The target is a colicin E3-like ribonuclease domain-containing protein from Bdelloidea.

Target sequence: MQPSESAVWTKLKPWRGAVKRDDAGDLYQWDYTHGDIEVYNSRGEHKGCIDPTTGAKTKPPVKGRKITV

Starting antibody Fv, numbered sequentially along each chain: VH: QVHLQQSGAELLRPGTSVKMSCKASGYTFTKYDIGWTKQRPGHGLEWIGDIYLSDGFTNYNEKFKGKATLTADKSSSTAYMQFSSLTSEDSAIYYCARRGMVRDDVLIYDYWGQGTSVTVSS VL: DIILTQDELSNPVTSGESVSISCRSSKSLLDNSGNTYLNWFLQRPGQSPQLLIYLVSKRYSGVSDRFSGSGSGTDFTLEISRVKAEDVGVYYCQQDLDFPFTFGGGTKLEIK

Computed backbone of the complex, before any changes:
């Protein structure tokens, strides 16, 4: 699945680089290796992954995984 | 037509504070973000931070945390930047710029204010 | 912080000629999406910066096709064909891959 085909992804607002965010301040990054979406909180802390078709959680948070905020 | 009108030049003493404004017109203010940039004559451009007008979230260059405060008034379509504890190093031109979506889910500073000149002298 | 380095042009450019302006990044600006987050701005004398190019090579709306961007990873070039008097100013590359966003030191274009 390409990012342009995902309604879950295309509705998000660009933030920086390839990172998007929603109105609640969560941050999203497309995972081209696994074909899902990485999710982080507003402090950049990993919240897990979601399915790009349904938005359902697919993976739990990974301790220590962060992105720059 | 999109326009960002910045407040006038400031002459200030060290140790004081300044609050400059950036009034937006020609678009829906809360749909776009505003970023602030410092330019010292001959020294190029330095990103200070962004304020995200949809929810008021702010993001600062670490160099300016504690120094700069970004705020906005949605009712007047005006963004503000306040600098505290001014020094001669703060003498610069400060720009606000709208961060708009240009293509392919990409945000770039597409419209800039005219700049506010700040001079800090003893 | 990502450092962007721009070289100076050695001489003023003759009107109608072409010029290349370089920008080098201390880290790759390529993201895992396949996009490279390098932009170009022009600041004409006494004016604010204006956007020319985004994502290395994409011209912003209304920008002349005399402006062309290219590059990969860490090495980027802005080419200006048939240079005109209105092209005089300082050209900045800028990255928005990662915080803090950073600009190059600028390259001044003068016409003789």
């Amino acid at each position: 699945m390409q990012p342009s085909e995902s309604a879950v992804w295309t509705k998000l607002k660009p933030w920086r680089g390839a990172v998007k965010r929603d109105d609640a301040g969560d941050l999203y990054q497309w995972d081209y290796t696994h074909g899902d979406i990485e999710v982080y909180n507003s402090r950049g802390e990993h919240k897990g992954c979601i399915d790009p078709t349904t938005g359902a959680k697919t993976k739990p948070p990974v301790k220590g995984r962060k992105i720059t905020v | 037509q999109v326009h960002l009108q910045q407040s006038g030049a400031e002459l200030l003493r060290p140790g004081t504070s300044v609050k400059m404004s950036c009034k937006a017109s020609g678009y829906t203010f809360t749909k776009y973000d505003i970023g602030w940039t410092k330019q010292r004559p001959g020294h190029g451009l330095e990103w200070i931070g962004d304020i995200y007008l949809s929810d008021g979230f702010t993001n600062y260059n670490e160099k300016f945390k504690g120094k700069a405060t970004l705020t906005a008034d949605k009712s007047s379509s005006t963004a503000y930047m306040q600098f505290s504890s001014l020094t001669s190093e703060d003498s610069a031109i400060y720009y606000c710029a709208r961060r708009g979506m240009v293509r392919d889910d990409v945000l770039i500073y597409d419209y800039w204010g005219q700049g506010t000149s700040v001079t800090v002298s003893s | 912080d990502i450092i962007l380095t721009q070289d100076e042009l050695s001489n003023p450019v003759t009107s109608g000629e072409s010029v290349s302006i370089s920008c080098r990044s201390s880290k790759s600006l390529l993201d895992n999406s396949g996009n490279t987050y390098l932009n170009w701005f022009l600041q004409r004398p006494g004016q604010s910066p204006q956007l020319l190019i985004y994502l290395v090579s994409k011209r912003y709306s209304g920008v002349s096709d005399r402006f062309s961007g290219s590059g990969s990873g860490t090495d980027f070039t802005l080419e200006i064909s048939r240079v005109k008097a209105e092209d005089v100013g300082v050209y900045y590359c800028q990255q928005d891959l990662d915080f803090p966003f950073t600009f190059g030191g600028g390259t001044k274009l003068e016409i003789k």

All structures and outcomes here are model predictions, untested by experiment.

The first candidate carries L:p.Ser33Asn in CDR-L1 (L: and H: mark the antibody's light and heavy chains; target residues have no prefix). It is predicted to improve binding. The starting design has no reliable docked position, whereas this one does, with L:Asn33 against Ala18. The longer side chain may help seat the loop. This becomes the template, the design to beat.

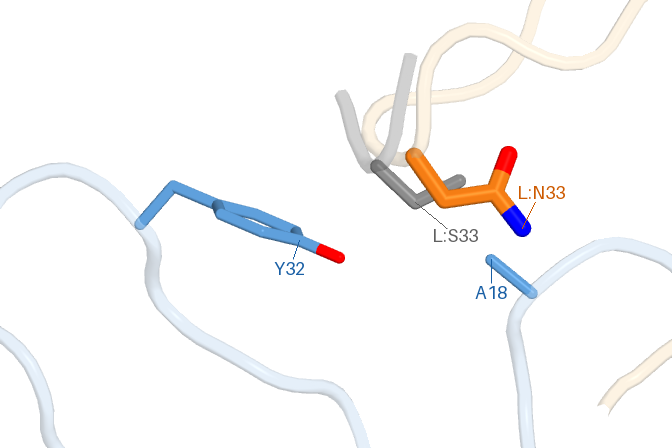
L:p.Ser33Asn near Ala18 and Tyr32, with the old side chain gray, the new one orange and target residues blue. Dashes in these pictures mark polar contacts in a single prediction; the text counts only contacts that most of the models share.

With H:p.Tyr52Phe, L:p.Asn32Asp and L:p.Asn33Asp together, the modelled interaction gets much weaker. In the template, H:Tyr52 lies against Trp15 and Arg21, L:Asn32 hydrogen-bonds to the Trp30 backbone and touches Tyr32, and L:Asn33 meets Ala18. The candidate has no dependable pose. Two new negative charges may suit these neutral partners poorly, but the three effects cannot be separated.

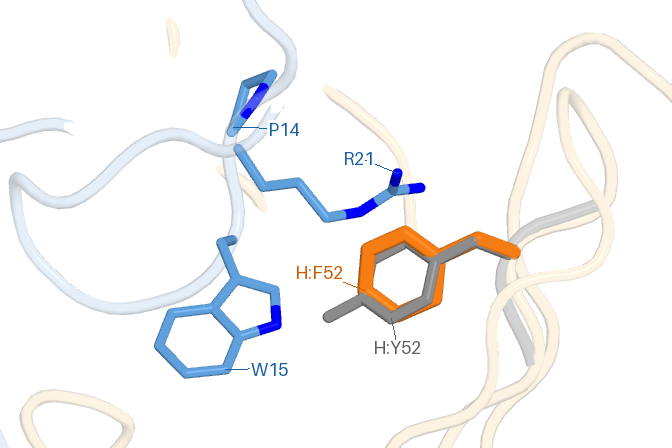
H:p.Tyr52Phe overlaid on the template's pose, beside Pro14, Trp15 and Arg21.

Combining H:p.Phe57Arg, H:p.Met101Lys and L:p.Asn33Ser is predicted to impair binding severely. Docking becomes uncertain. Positive charges replace hydrophobic contacts, those of H:Phe57 with Arg21 and Gly25 and of H:Met101 with Pro14. The return to L:Ser33 also undoes the first gain, which alone could explain the result.

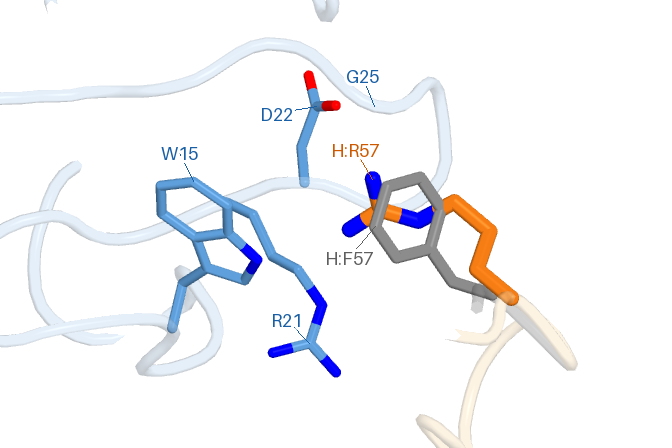
H:p.Phe57Arg with Trp15, Arg21, Asp22 and Gly25.

H:p.Leu107Phe, in CDR-H3, leaves predicted binding about the same. The ring keeps leucine's contact with Pro14 and reaches Lys20. Elsewhere, H:Asp105 gains a hydrogen bond to Trp9 and L:Asn33 touches Tyr32, but H:Met101 leaves Pro14, and hydrogen bonds from L:Leu97 to Arg16 and L:Asp98 to Thr68 disappear. Gains and losses seem to cancel, and the template stays.

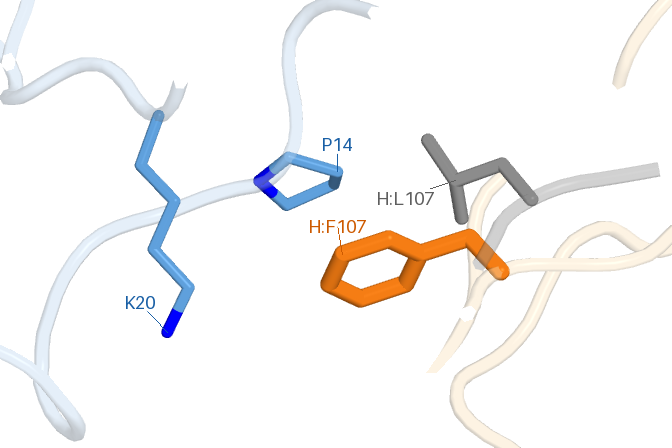
H:p.Leu107Phe next to Pro14 and Lys20.

Under H:p.Leu107Ala, the modelled interaction gets stronger. Alanine still touches Pro14. Three polar contacts appear: H:Ser54 with Asp23, H:Asp105 with Trp9, and a salt bridge from H:Asp104 to Lys20. The L:Leu97 backbone bond to Arg16 is lost. A small side chain may let the heavy-chain loops settle more comfortably. The mutation joins the template.

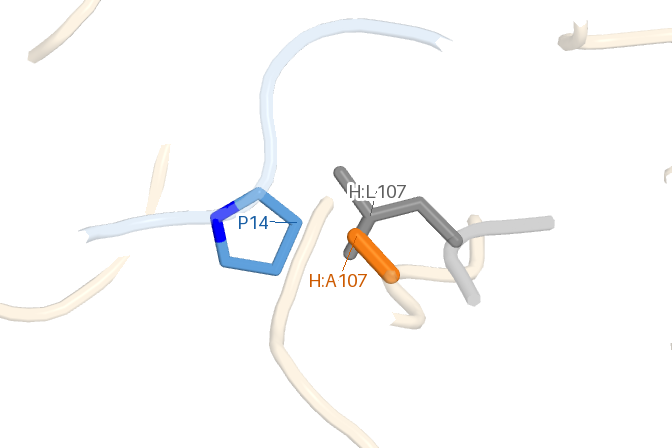
H:p.Leu107Ala beside Pro14.

The next candidate has H:p.Asp33Gln, H:p.Ser54Arg and L:p.Phe101Tyr, and is predicted to bind far less well. No convincing pose remains. Glutamine cannot reproduce the H:Asp33 salt bridge to Lys13, arginine is much bulkier than the serine bonded to Asp23, and tyrosine adds a hydroxyl where L:Phe101 meets Arg16. Any of these could be responsible.

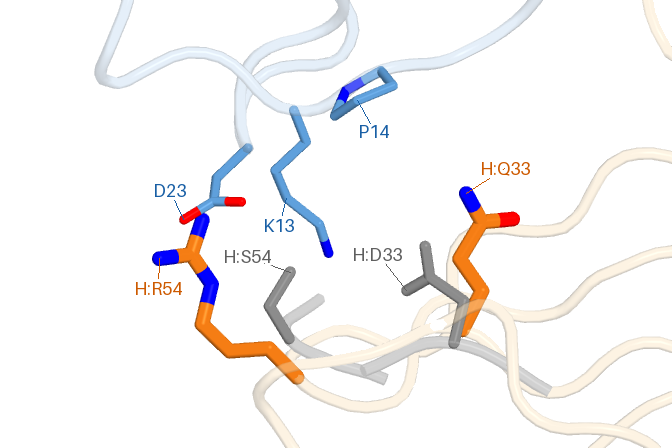
H:p.Ser54Arg and H:p.Asp33Gln overlaid on the template's pose, with Lys13, Pro14 and Asp23.

L:p.Tyr37Phe makes the modelled interaction weaker. The tyrosine both rests on Gly17 and hydrogen-bonds to its backbone. Phenylalanine lies against Gly17 and Ala18 but has no hydroxyl to make that bond. The three polar contacts that arrived with H:Ala107 also vanish, suggesting that this hydroxyl helps position the whole Fv.

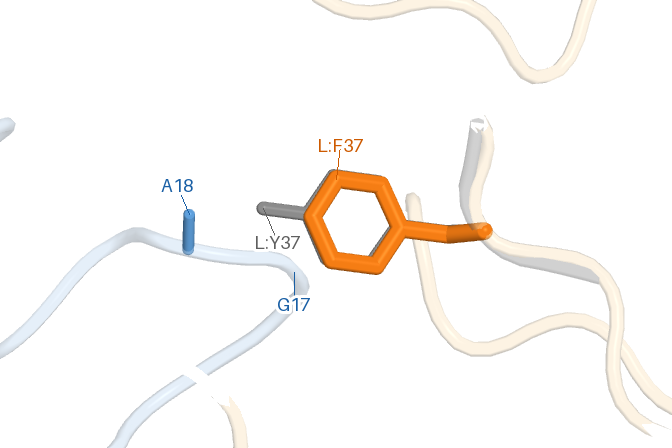
L:p.Tyr37Phe near Gly17 and Ala18, with the template overlaid on the candidate's pose.

For L:p.Phe101Thr, in CDR-L3, the prediction is sharply impaired binding. The contact of L:Phe101 with Arg16 gives way to uncertain docking. An aromatic ring offers arginine a broad surface, which a short, polar threonine probably cannot replace.

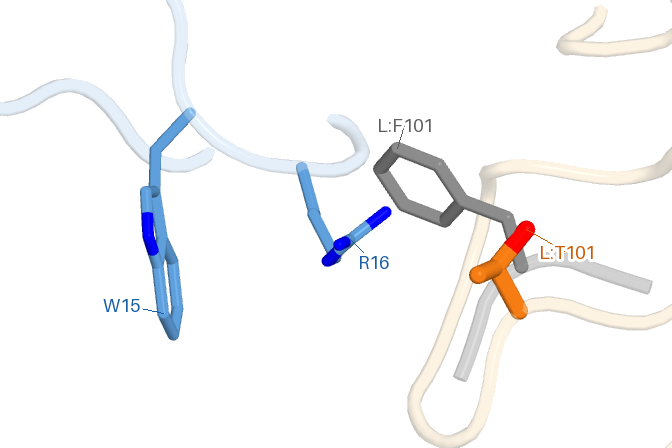
L:p.Phe101Thr with Trp15 and Arg16.

When H:p.Tyr52Arg, L:p.Asp98Tyr and L:p.Phe99Tyr are combined, the modelled interaction gets far weaker. The Fv no longer has a well-defined position. In the template, L:Asp98 forms a salt bridge with Arg16 and a hydrogen bond with Thr68, while L:Phe99 lies against Trp15 and Arg16. Removing that acid and placing H:Arg52 near Arg21 both look electrostatically unfavorable, though neither is tested alone.

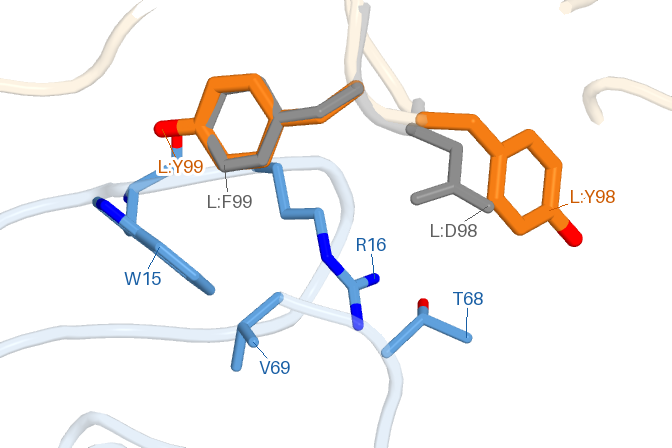
L:p.Phe99Tyr and L:p.Asp98Tyr overlaid on the template's pose, with Trp15, Arg16, Thr68 and Val69.

L:p.Tyr37Gln is predicted to impair binding greatly. Glutamine can form hydrogen bonds, yet it lacks the ring that covers Gly17, and no reliable pose survives. Since phenylalanine also falls short, this position appears to need both ring and hydroxyl.

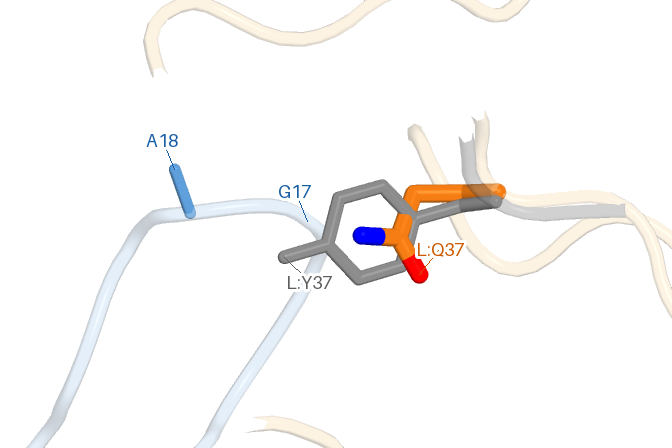
L:p.Tyr37Gln overlaid on the template's pose, near Gly17 and Ala18.

With H:p.Arg99Val, the modelled interaction becomes much weaker. H:Arg99 reaches from CDR-H3 to hydrogen-bond with the Trp15 backbone. Valine has neither the length nor a side-chain donor, which may explain why the candidate cannot be docked with confidence.

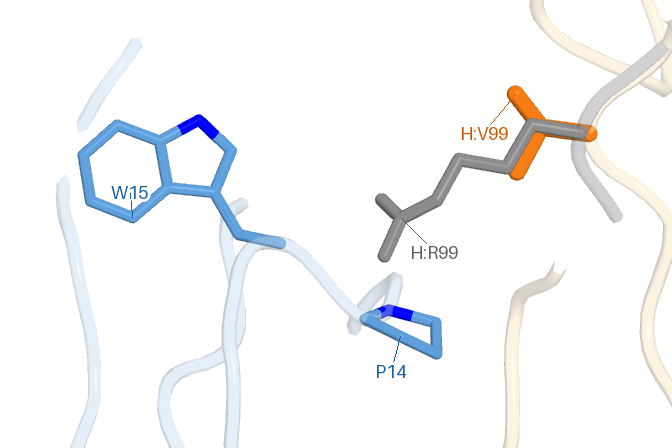
H:p.Arg99Val overlaid on the template's pose, beside Pro14 and Trp15.

H:p.Asp104Val has essentially no effect on predicted binding. Lys20 loses its salt bridges to both H:Asp104 and H:Asp105. In exchange, valine touches Ser4 and Thr10, and its backbone hydrogen-bonds to Lys20. These contacts apparently compensate, and the template keeps aspartate.

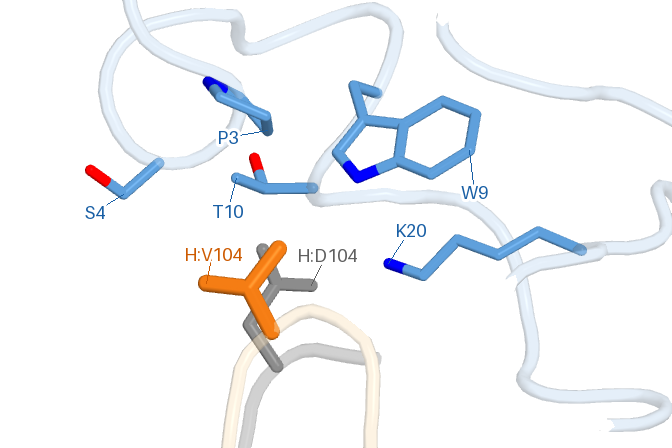
H:p.Asp104Val among Pro3, Ser4, Trp9, Thr10 and Lys20.

H:p.Ile108Val is predicted to improve binding. Neither side chain makes a persistent target contact, and the H:Asp104 salt bridge to Lys20 is lost. The contacts do not explain the gain, though the shape of CDR-H3 may be involved. This candidate becomes the template.

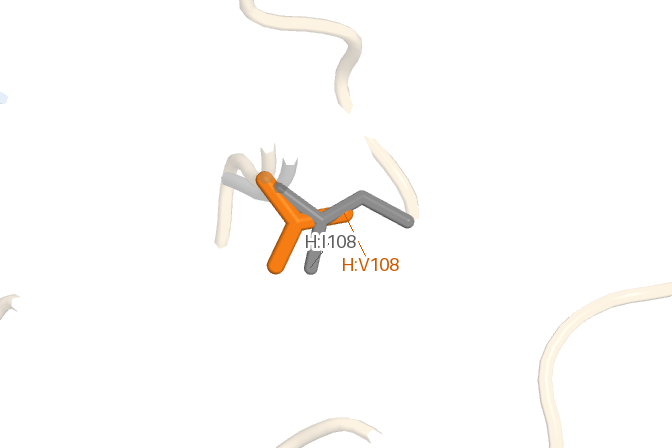
H:p.Ile108Val, with no target residue close enough to show.

With H:p.Tyr52Glu, H:p.Asp55Asn and H:p.Val106Tyr, the modelled interaction gets much stronger. Like the tyrosine, H:Glu52 hydrogen-bonds to Trp15, but it adds salt bridges to Lys13 and Arg21. H:Asn55 trades aspartate's bridge to Arg21 for a bond to the Asp22 backbone and contact with Asp23. H:Tyr106, like valine, only grazes Pro14.

Nearby, H:Phe57 gains contact with Ala24 and Gly25, and H:Asn59 bonds to Trp15, while H:Ser54 loses its bond to Asp23. CDR-H2 now seems better matched, with an acid facing two bases and a neutral amide beside two acids. No single mutation can be credited, and all three enter the template.

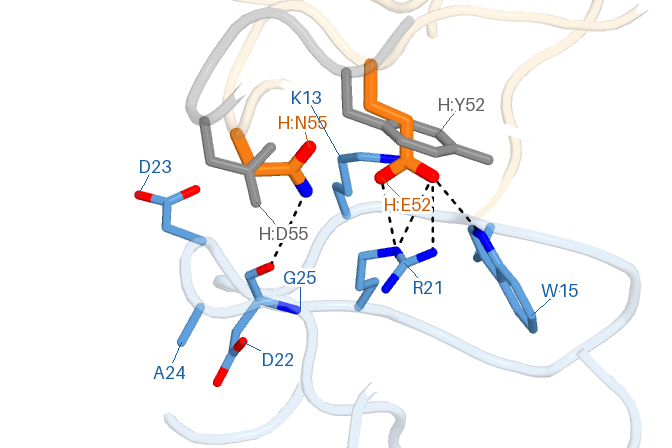
H:p.Tyr52Glu and H:p.Asp55Asn with Lys13, Trp15, Arg21, Asp22, Asp23, Ala24 and Gly25.

H:p.Glu52Pro is predicted to impair binding heavily. Proline still touches Arg21 but loses both salt bridges and the Trp15 hydrogen bond. H:Asp33 switches from Lys13 to Arg21, H:Phe57 leaves Arg21, and L:Tyr37 loses a bond to the Ala18 backbone. This supports a role for the glutamate, although proline may also distort the loop. The template is retained.

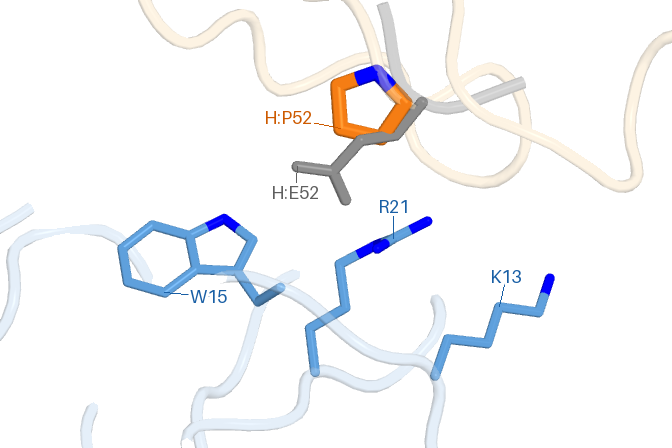
H:p.Glu52Pro near Lys13, Trp15 and Arg21.

The best design therefore carries L:p.Ser33Asn, H:p.Tyr52Glu, H:p.Asp55Asn, H:p.Val106Tyr, H:p.Leu107Ala and H:p.Ile108Val. It has a confidently modelled interface and is predicted to bind far better than the starting design.

Its sequence is: VH: QVHLQQSGAELLRPGTSVKMSCKASGYTFTKYDIGWTKQRPGHGLEWIGDIELSNGFTNYNEKFKGKATLTADKSSSTAYMQFSSLTSEDSAIYYCARRGMVRDDYAVYDYWGQGTSVTVSS VL: DIILTQDELSNPVTSGESVSISCRSSKSLLDNNGNTYLNWFLQRPGQSPQLLIYLVSKRYSGVSDRFSGSGSGTDFTLEISRVKAEDVGVYYCQQDLDFPFTFGGGTKLEIK

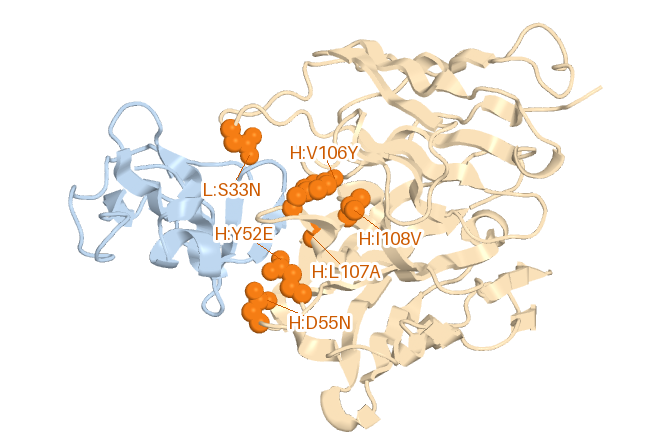
The whole complex, with the target pale blue, the binder pale orange and side chains that differ from the start as orange spheres.

The predictions favor a binder that grips the stretch from Lys13 to Arg21. Acids meet its basic residues: H:Asp33 and H:Glu52 at Lys13, H:Glu52 at Arg21, L:Asp98 at Arg16, and H:Asp105 at Lys20, although the Lys20 bridges seem replaceable. Aromatic rings cover Trp15 and Arg16 (L:Phe99), Arg16 again (L:Phe101) and Arg21 (H:Phe57).

The target's backbone calls for well-placed hydrogen-bonding groups, particularly H:Arg99 at Trp15 and L:Tyr37 at Gly17 and Ala18. The models also prefer L:Asn33 beside Ala18 and the smaller H:Ala107 and H:Val108 in CDR-H3. They disfavor removing the ring or hydroxyl of L:Tyr37, replacing H:Arg99 or L:Phe101 with short side chains, and putting proline in place of H:Glu52. New positive charges near the basic patch also look unpromising, though that evidence comes only from combined mutations.